Minibinder variants against the PRC barrel domain of RimM

The binder covers a surface of strands and adjoining loops, with hydrophobic, aromatic and charged side chains, on the PRC barrel domain of ribosome maturation factor RimM from Clostridium novyi. All structures and outcomes described here come from computation, not experiment.

Target sequence: EDCYYEADIVGCTVYDENEKQLGNIDEIIHTGSNDVYWIKGPNELLIPAIKSVIVDIDVNNKKIIIKPLEVW

Starting design, an 82-residue helical minibinder: SRMALFRALKFAVQAFIIADVDANGNRFEENKRELKRHYESSSSVDELFDKIKGLIEESRKFFSPDVIEVLEAIYEKMKKLV

A model of the two together, with the target as the first chain:
Amino acid sequence: EDCYYEADIVGCTVYDENEKQLGNIDEIIHTGSNDVYWIKGPNELLIPAIKSVIVDIDVNNKKIIIKPLEVW
Amino acid sequence: SRMALFRALKFAVQAFIIADVDANGNRFEENKRELKRHYESSSSVDELFDKIKGLIEESRKFFSPDVIEVLEAIYEKMKKLV
């Protein structure tokens, strides 16, 4: 299933594919289309919840993997 | 303050990177130059946000409505945080 509850996503630790820890999901910005995840960490990051950016979401382990920031 | 202006610039650049990924990457360097120019020419956060809003409106002719919705959502959140 491609749908996740907000409570399953908020608090997840976010890594890139190079295993760099980027921070934790603090908030979701809901739009009429793609949600945006607001990440708190050493630097604040905004990422779109789209397949070209999100590599994996593991709600059981509270872990999200995204594409490395450098390809953005 | 200059710190608040810099935070606004960083978020705006990230927002337009997101938009450009969805729009096949043709606009990022131009938008980045415009955002930096606006940052450098603004003396207040309100002034910079007005200019970012203008850039989003100009971008409607280049980006899909879905992408513009993302830009507008990030813009509104940014205004509340800075």

The starting design has no reliably predicted position on the target. Each candidate is made from the running best and compared with it, and replacements always refer to the binder.

1. In the predictions, F11K/I74W appears to compromise binding. The pair trades an aromatic ring for a positive charge in helix 1 and adds a bulky ring in helix 4. The binder cannot be placed with confidence before or after, so no contacts explain the decline. The starting design remains the running best.

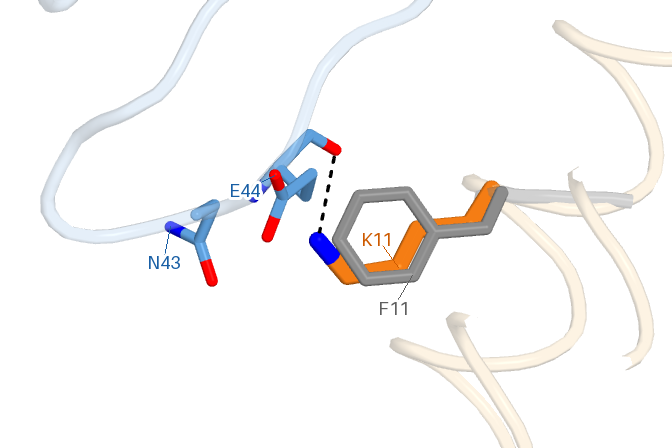
F11K near target N43 and E44, with the old binder laid onto the new pose, the old side chain gray, the new one orange and target residues blue. The close-ups each come from a single predicted structure, whose polar contacts are dashed; some don't hold up in repeat predictions, and the text doesn't count them.

2. Consider I17R, in helix 1. It is predicted to help binding greatly. The binder, previously unplaced, now takes a defined pose in which R17 lies against target L69 and V71 and hydrogen-bonds to the backbone of target E70. Arginine probably suits this loop because its long stem can cover hydrophobic side chains while its tip donates a hydrogen bond, which an isoleucine side chain cannot do. This candidate becomes the running best.

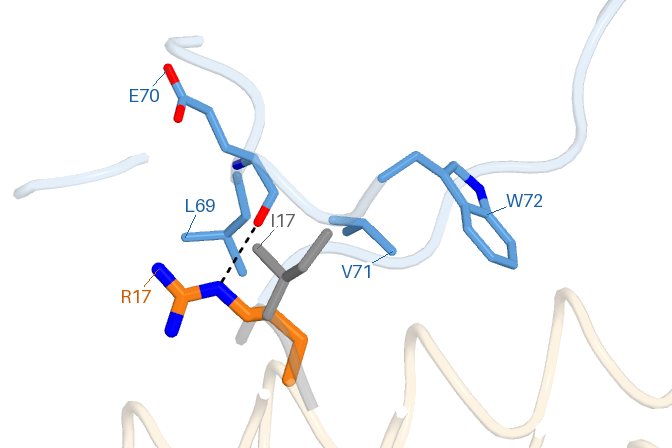
I17R beside target L69, E70, V71 and W72.

3. As for F11L/K77R, the binder ends up with better predicted binding. In helix 1, L11 keeps the contacts phenylalanine makes with target W38 and E44 and also reaches target L46. In helix 4, R77, like lysine, rests on target E27 and W38 and forms a salt bridge with E27. Leucine may fit the strand surface more closely, and arginine may lie better against the tryptophan ring, but their contributions are not separated. Both replacements are carried forward.

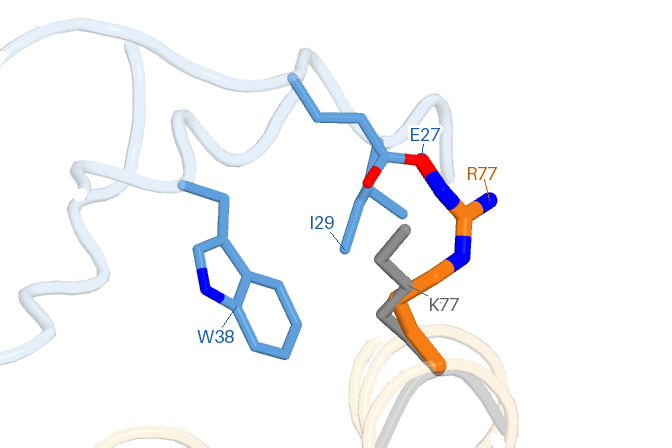
K77R with target E27, I29 and W38.

4. By the computation, I18V/L81R appears to be neutral. The shorter V18 in helix 1 still meets target L46, I47 and P48 but loses V36. In helix 4, R81 stays on target W38 and adds salt bridges to target D26 and E27, though close to the like charge of target K40. Contacts with target G32 and S33 disappear elsewhere. Gains and losses may cancel, and neither replacement is kept.

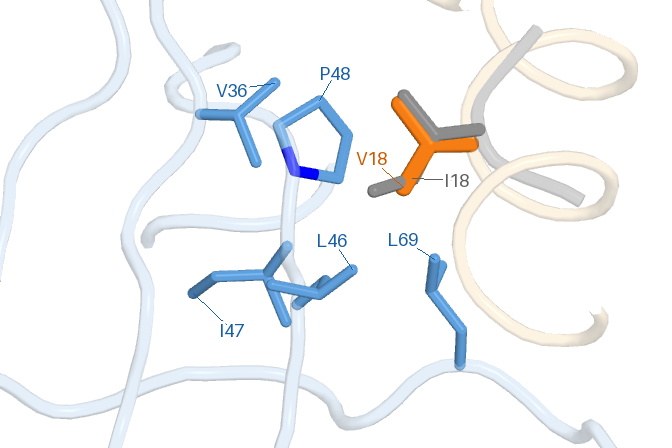
I18V among target V36, L46, I47, P48 and L69.

5. Consider I18P/L81R. It is predicted to hurt binding severely. Binder position 18 loses its hold on target V36, L46, I47 and P48, and the pose shifts. Binder R81 remains on target W38, near K40, and pairs with target E44. Since L81R is tolerated in candidate 4, proline is the likelier cause, plausibly because it distorts helix 1 as well as removing packing. The running best is unchanged.

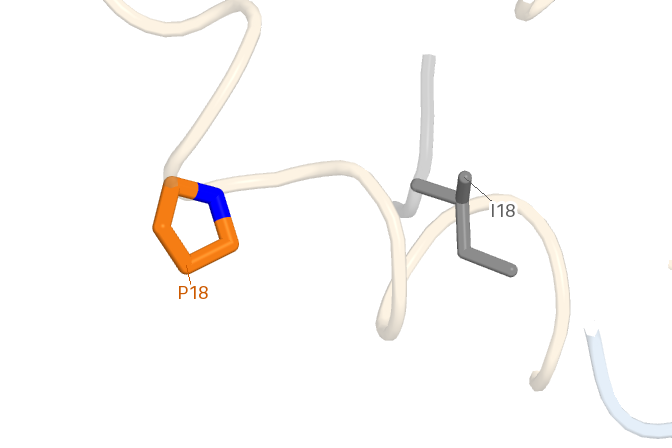
I18P, with the old binder laid onto the new pose and no target residue close enough to be drawn.

6. As for M78I, in helix 4, the binder is expected to bind about as well as before. Methionine only grazes target W38, whereas isoleucine sits against it. Binder A73 also gains target T31, but binder I18 loses target I47, and binder D22 loses its hydrogen bonds to target S33 and N34. The added packing brings no net benefit, and the replacement is dropped.

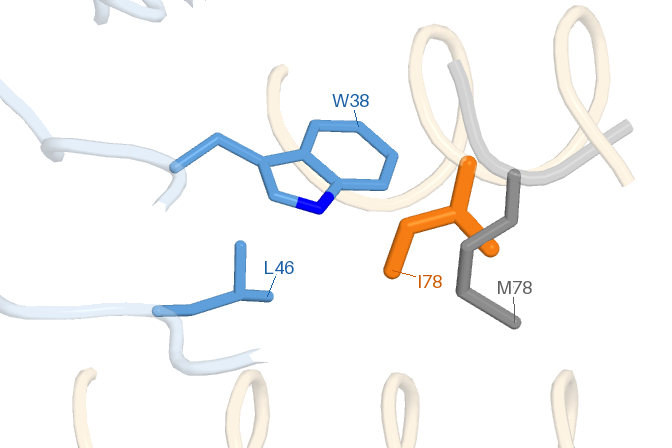
M78I next to target W38 and L46.

7. In the model, L11R/L81W appears to compromise binding heavily. Binder R11 forms a salt bridge with target E44 but gives up target L46, while binder W81 contacts target W38 as leucine does. Binder R7 loses its own bridge to E44, and binder L9 and V13 leave target W72 and V71, respectively. One reading is that the new bridge merely displaces an existing one at the cost of packing, although the bulk of W81 may contribute. Neither replacement is kept.

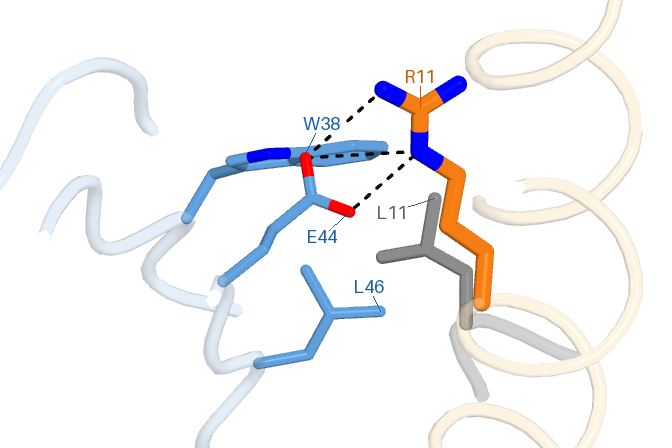
L11R with target W38, E44 and L46.

8. Take Q14N/V21A, both in helix 1. The pair sharply lowers predicted binding. Binder Q14 hydrogen-bonds to the backbone of target E44 and L46 and touches target L45, L46 and V71. Asparagine, one carbon shorter, keeps only the interactions with L46. Binder A21 loses the contact valine makes with target L69 and just brushes target W72. Shorter reach at either position could explain the decline, and the running best stands.

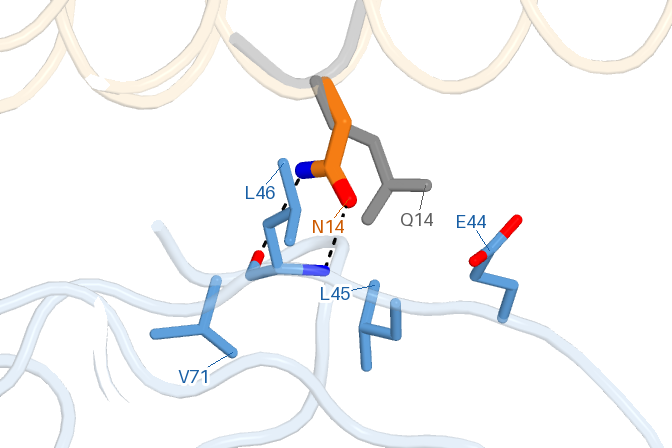
Q14N alongside target E44, L45, L46 and V71.

9. With I18M/E69Y, the binder ends up with far worse computed binding. Binder M18 meets the same target residues as isoleucine. In helix 4, Y69 exchanges the glutamate's packing and backbone hydrogen bond at target G32 for contact with target T31. Binder V13, V21 and D22 lose target V71, L69 and S33, respectively, which suggests that helix 1 sits less well. Either replacement could be responsible, and both are dropped.

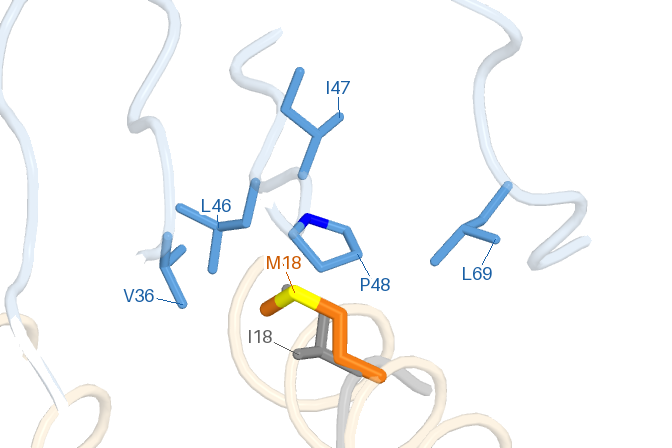
I18M among target V36, L46, I47, P48 and L69.

10. In the predictions, K32L, in helix 2, appears to compromise binding. The lysine hydrogen-bonds to the backbone of target V71 and lies against target W72, whereas leucine makes no lasting contact. Binder L9 and V13 also lose their contacts with this end of the target. Lysine therefore seems to secure the terminal loop through a reach and a polar tip that leucine lacks. Binder K32 is retained.

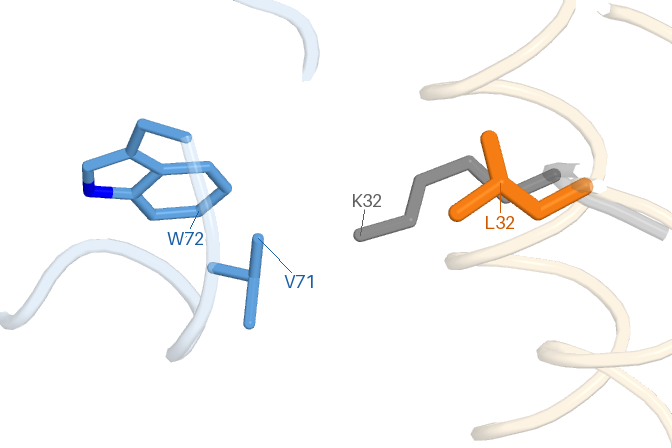
K32L near target V71 and W72.

11. Consider Q14I/R77E. It is predicted to hurt binding severely, and the binder can no longer be placed reliably. Isoleucine cannot reproduce the hydrogen bonds from binder Q14 to the target backbone. Glutamate puts a negative charge where binder R77 pairs with target E27, so repulsion is plausible. Without a dependable structure, both explanations rest on the old contacts alone. Neither replacement is kept.

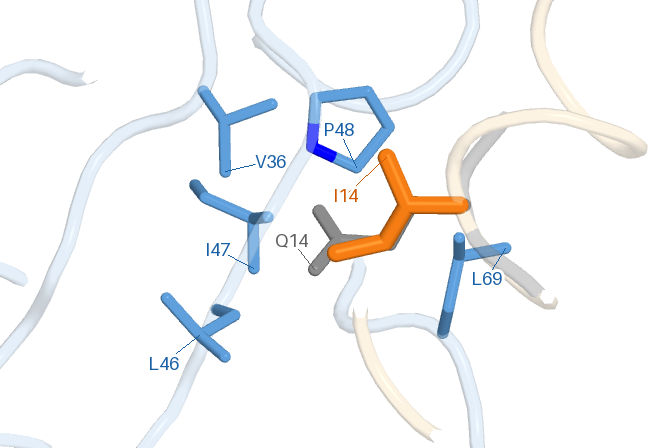
Q14I with target V36, L46, I47, P48 and L69, the old binder laid onto the new pose.

12. As for D22I/A73L, the binder ends up binding better in the model. In helix 1, I22 trades the aspartate's hydrogen bonds to target S33 and N34 for packing against target N34 and P48. In helix 4, L73 rests on target T31, which alanine scarcely reaches. Binder D66 moves from target G32 to S33, and binder I74 gains target I29 while losing L46. Wider nonpolar coverage may account for the gain, and both replacements enter the running best.

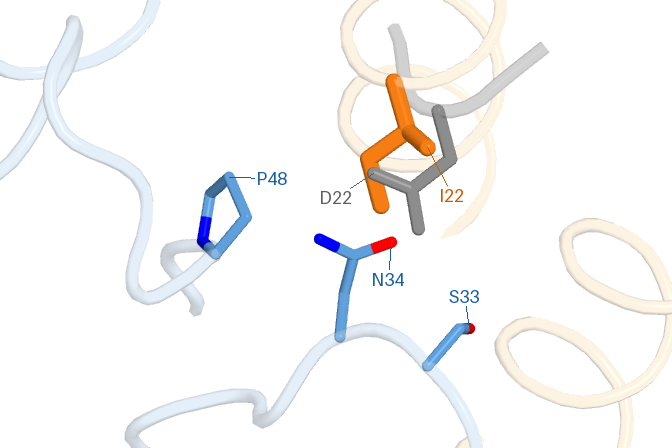
D22I beside target S33, N34 and P48.

13. By the computation, E69D, in helix 4, appears to be neutral. In the running best, binder E69 only skims target G32, and the shorter aspartate has no persistent contact. The charge is conserved and there is little interaction to lose, which probably explains the tolerance. The replacement is not carried forward.

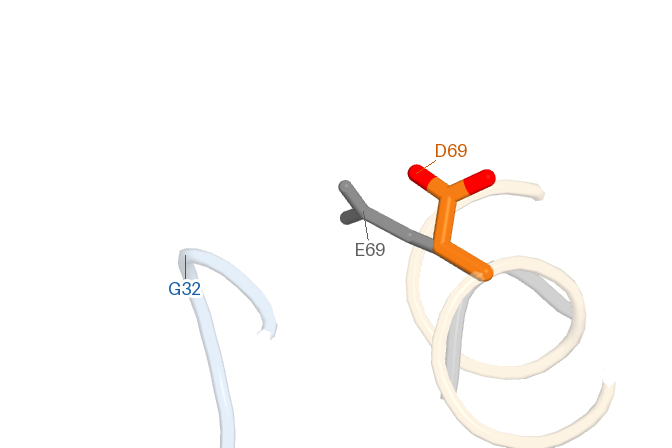
E69D near target G32.

14. Take K36I/L73A. The pair leaves predicted binding essentially unchanged. In helix 2, the contact between position 36 and target W72 becomes marginal, as does that between binder position 73 and target T31. Tolerance of the return to alanine suggests that I22 matters more than L73 in candidate 12, although the accompanying K36I prevents a firm assignment. The running best keeps K36 and L73.

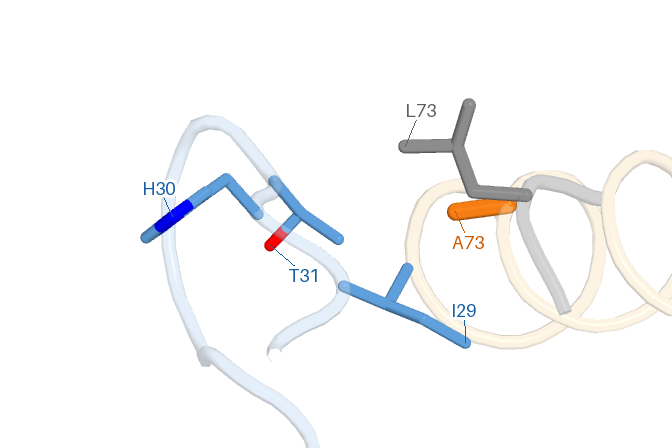
L73A with target I29, H30 and T31.

15. With I18E/I74V, the binder ends up with much weaker predicted binding. Binder E18 keeps the isoleucine's neighbors and adds a hydrogen bond to the backbone of target I47, but it places a charge among hydrophobic side chains. Binder V74 hardly reaches target I29 and V36, which isoleucine covers, and binder V13 and K32 lose interactions with target V71. Charge burial and looser packing probably outweigh the new bond. Both replacements are dropped.

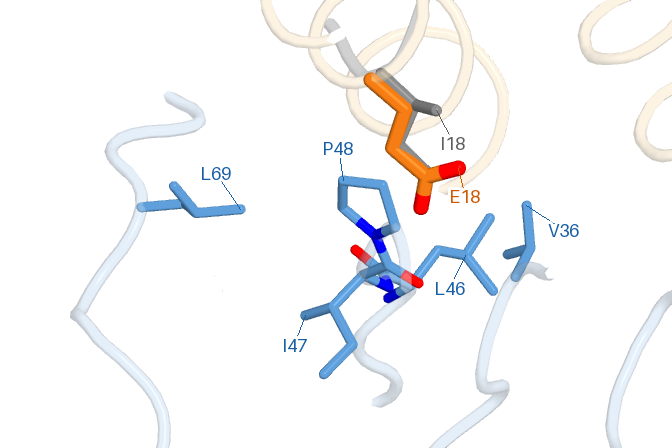
I18E among target V36, L46, I47, P48 and L69.

16. In the model, L11K appears to compromise binding. Lysine stays on target W38 and forms a salt bridge with target E44, but loses the leucine's packing against E44 and L46. Binder R7 loses its bridge to E44, as in candidate 7, and binder Q14 loses target L45. This single replacement supports the inference that position 11 is better used for nonpolar packing than for a competing positive charge. Binder L11 is retained.

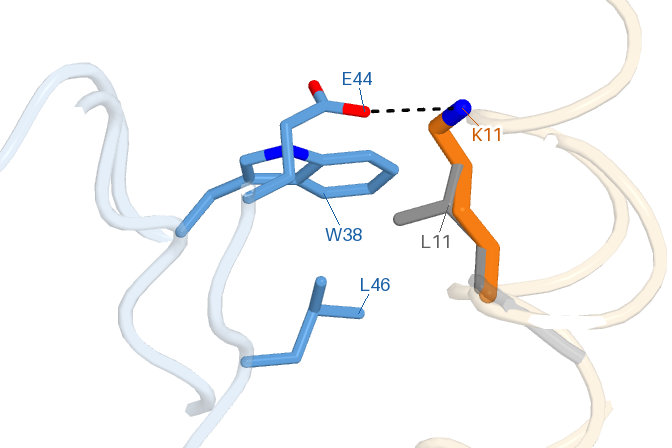
L11K with target W38, E44 and L46.

17. Consider Q14I/I18P. It is expected to hurt binding greatly. Binder I14 touches target E44 and L46 but makes none of the glutamine's hydrogen bonds, while binder P18 keeps target L46 and P48 and loses V36 and I47. Binder L11 and V13 also shed contacts. Missing hydrogen bonds and a distorted helix 1 are both plausible causes, consistent with candidates 11 and 5. The running best stands.

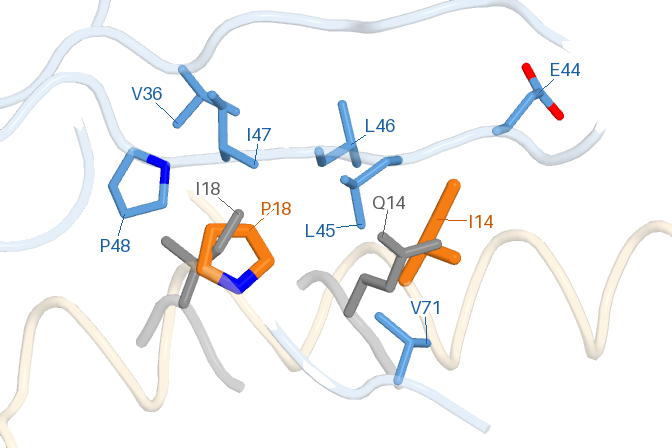
I18P and Q14I with target V36, E44, L45, L46, I47, P48 and V71.

The best design overall is candidate 12, which carries F11L/I17R/D22I/A73L/K77R. Its predicted binding is far better than that of the start, and its interface is modelled with confidence.

Final sequence: SRMALFRALKLAVQAFRIADVIANGNRFEENKRELKRHYESSSSVDELFDKIKGLIEESRKFFSPDVIEVLELIYERMKKLV

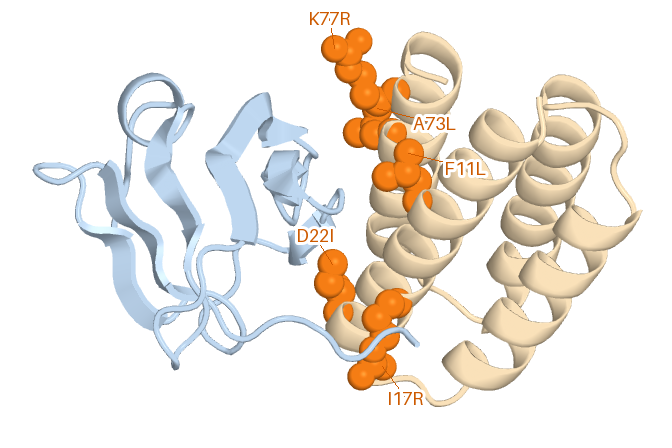
The whole final complex, with the target pale blue, the binder pale orange and side chains that differ from the start as orange spheres.

The predictions favor a binder that covers the target's strands with aliphatic side chains and reaches its backbone with long polar ones. Helix 1 carries much of the interface. Arginine at binder position 17, against target L69 to V71, has the clearest individual benefit. Glutamine at 14 bonds to the backbone of target E44 and L46, although it is only ever replaced as part of a pair. The favored nonpolar binder residues are leucine at 11 over target W38 and L46, isoleucine or possibly valine at 18 over target L46 to P48, and isoleucine at 22 beside target N34 and P48.

On the other helices, the predictions favor lysine at binder position 32 for target V71 and W72. The best design also places isoleucine at 74 on target I29 and V36, and arginine at 77 against target E27 and W38. Binder positions 36, 73 and 78 appear more permissive, and 69 accepts aspartate. The predictions disfavor a positive charge at 11 and leucine at 32. On the less direct evidence of paired replacements, they also disfavor proline or glutamate at 18, a shorter or nonpolar side chain at 14, and a negative charge at 77.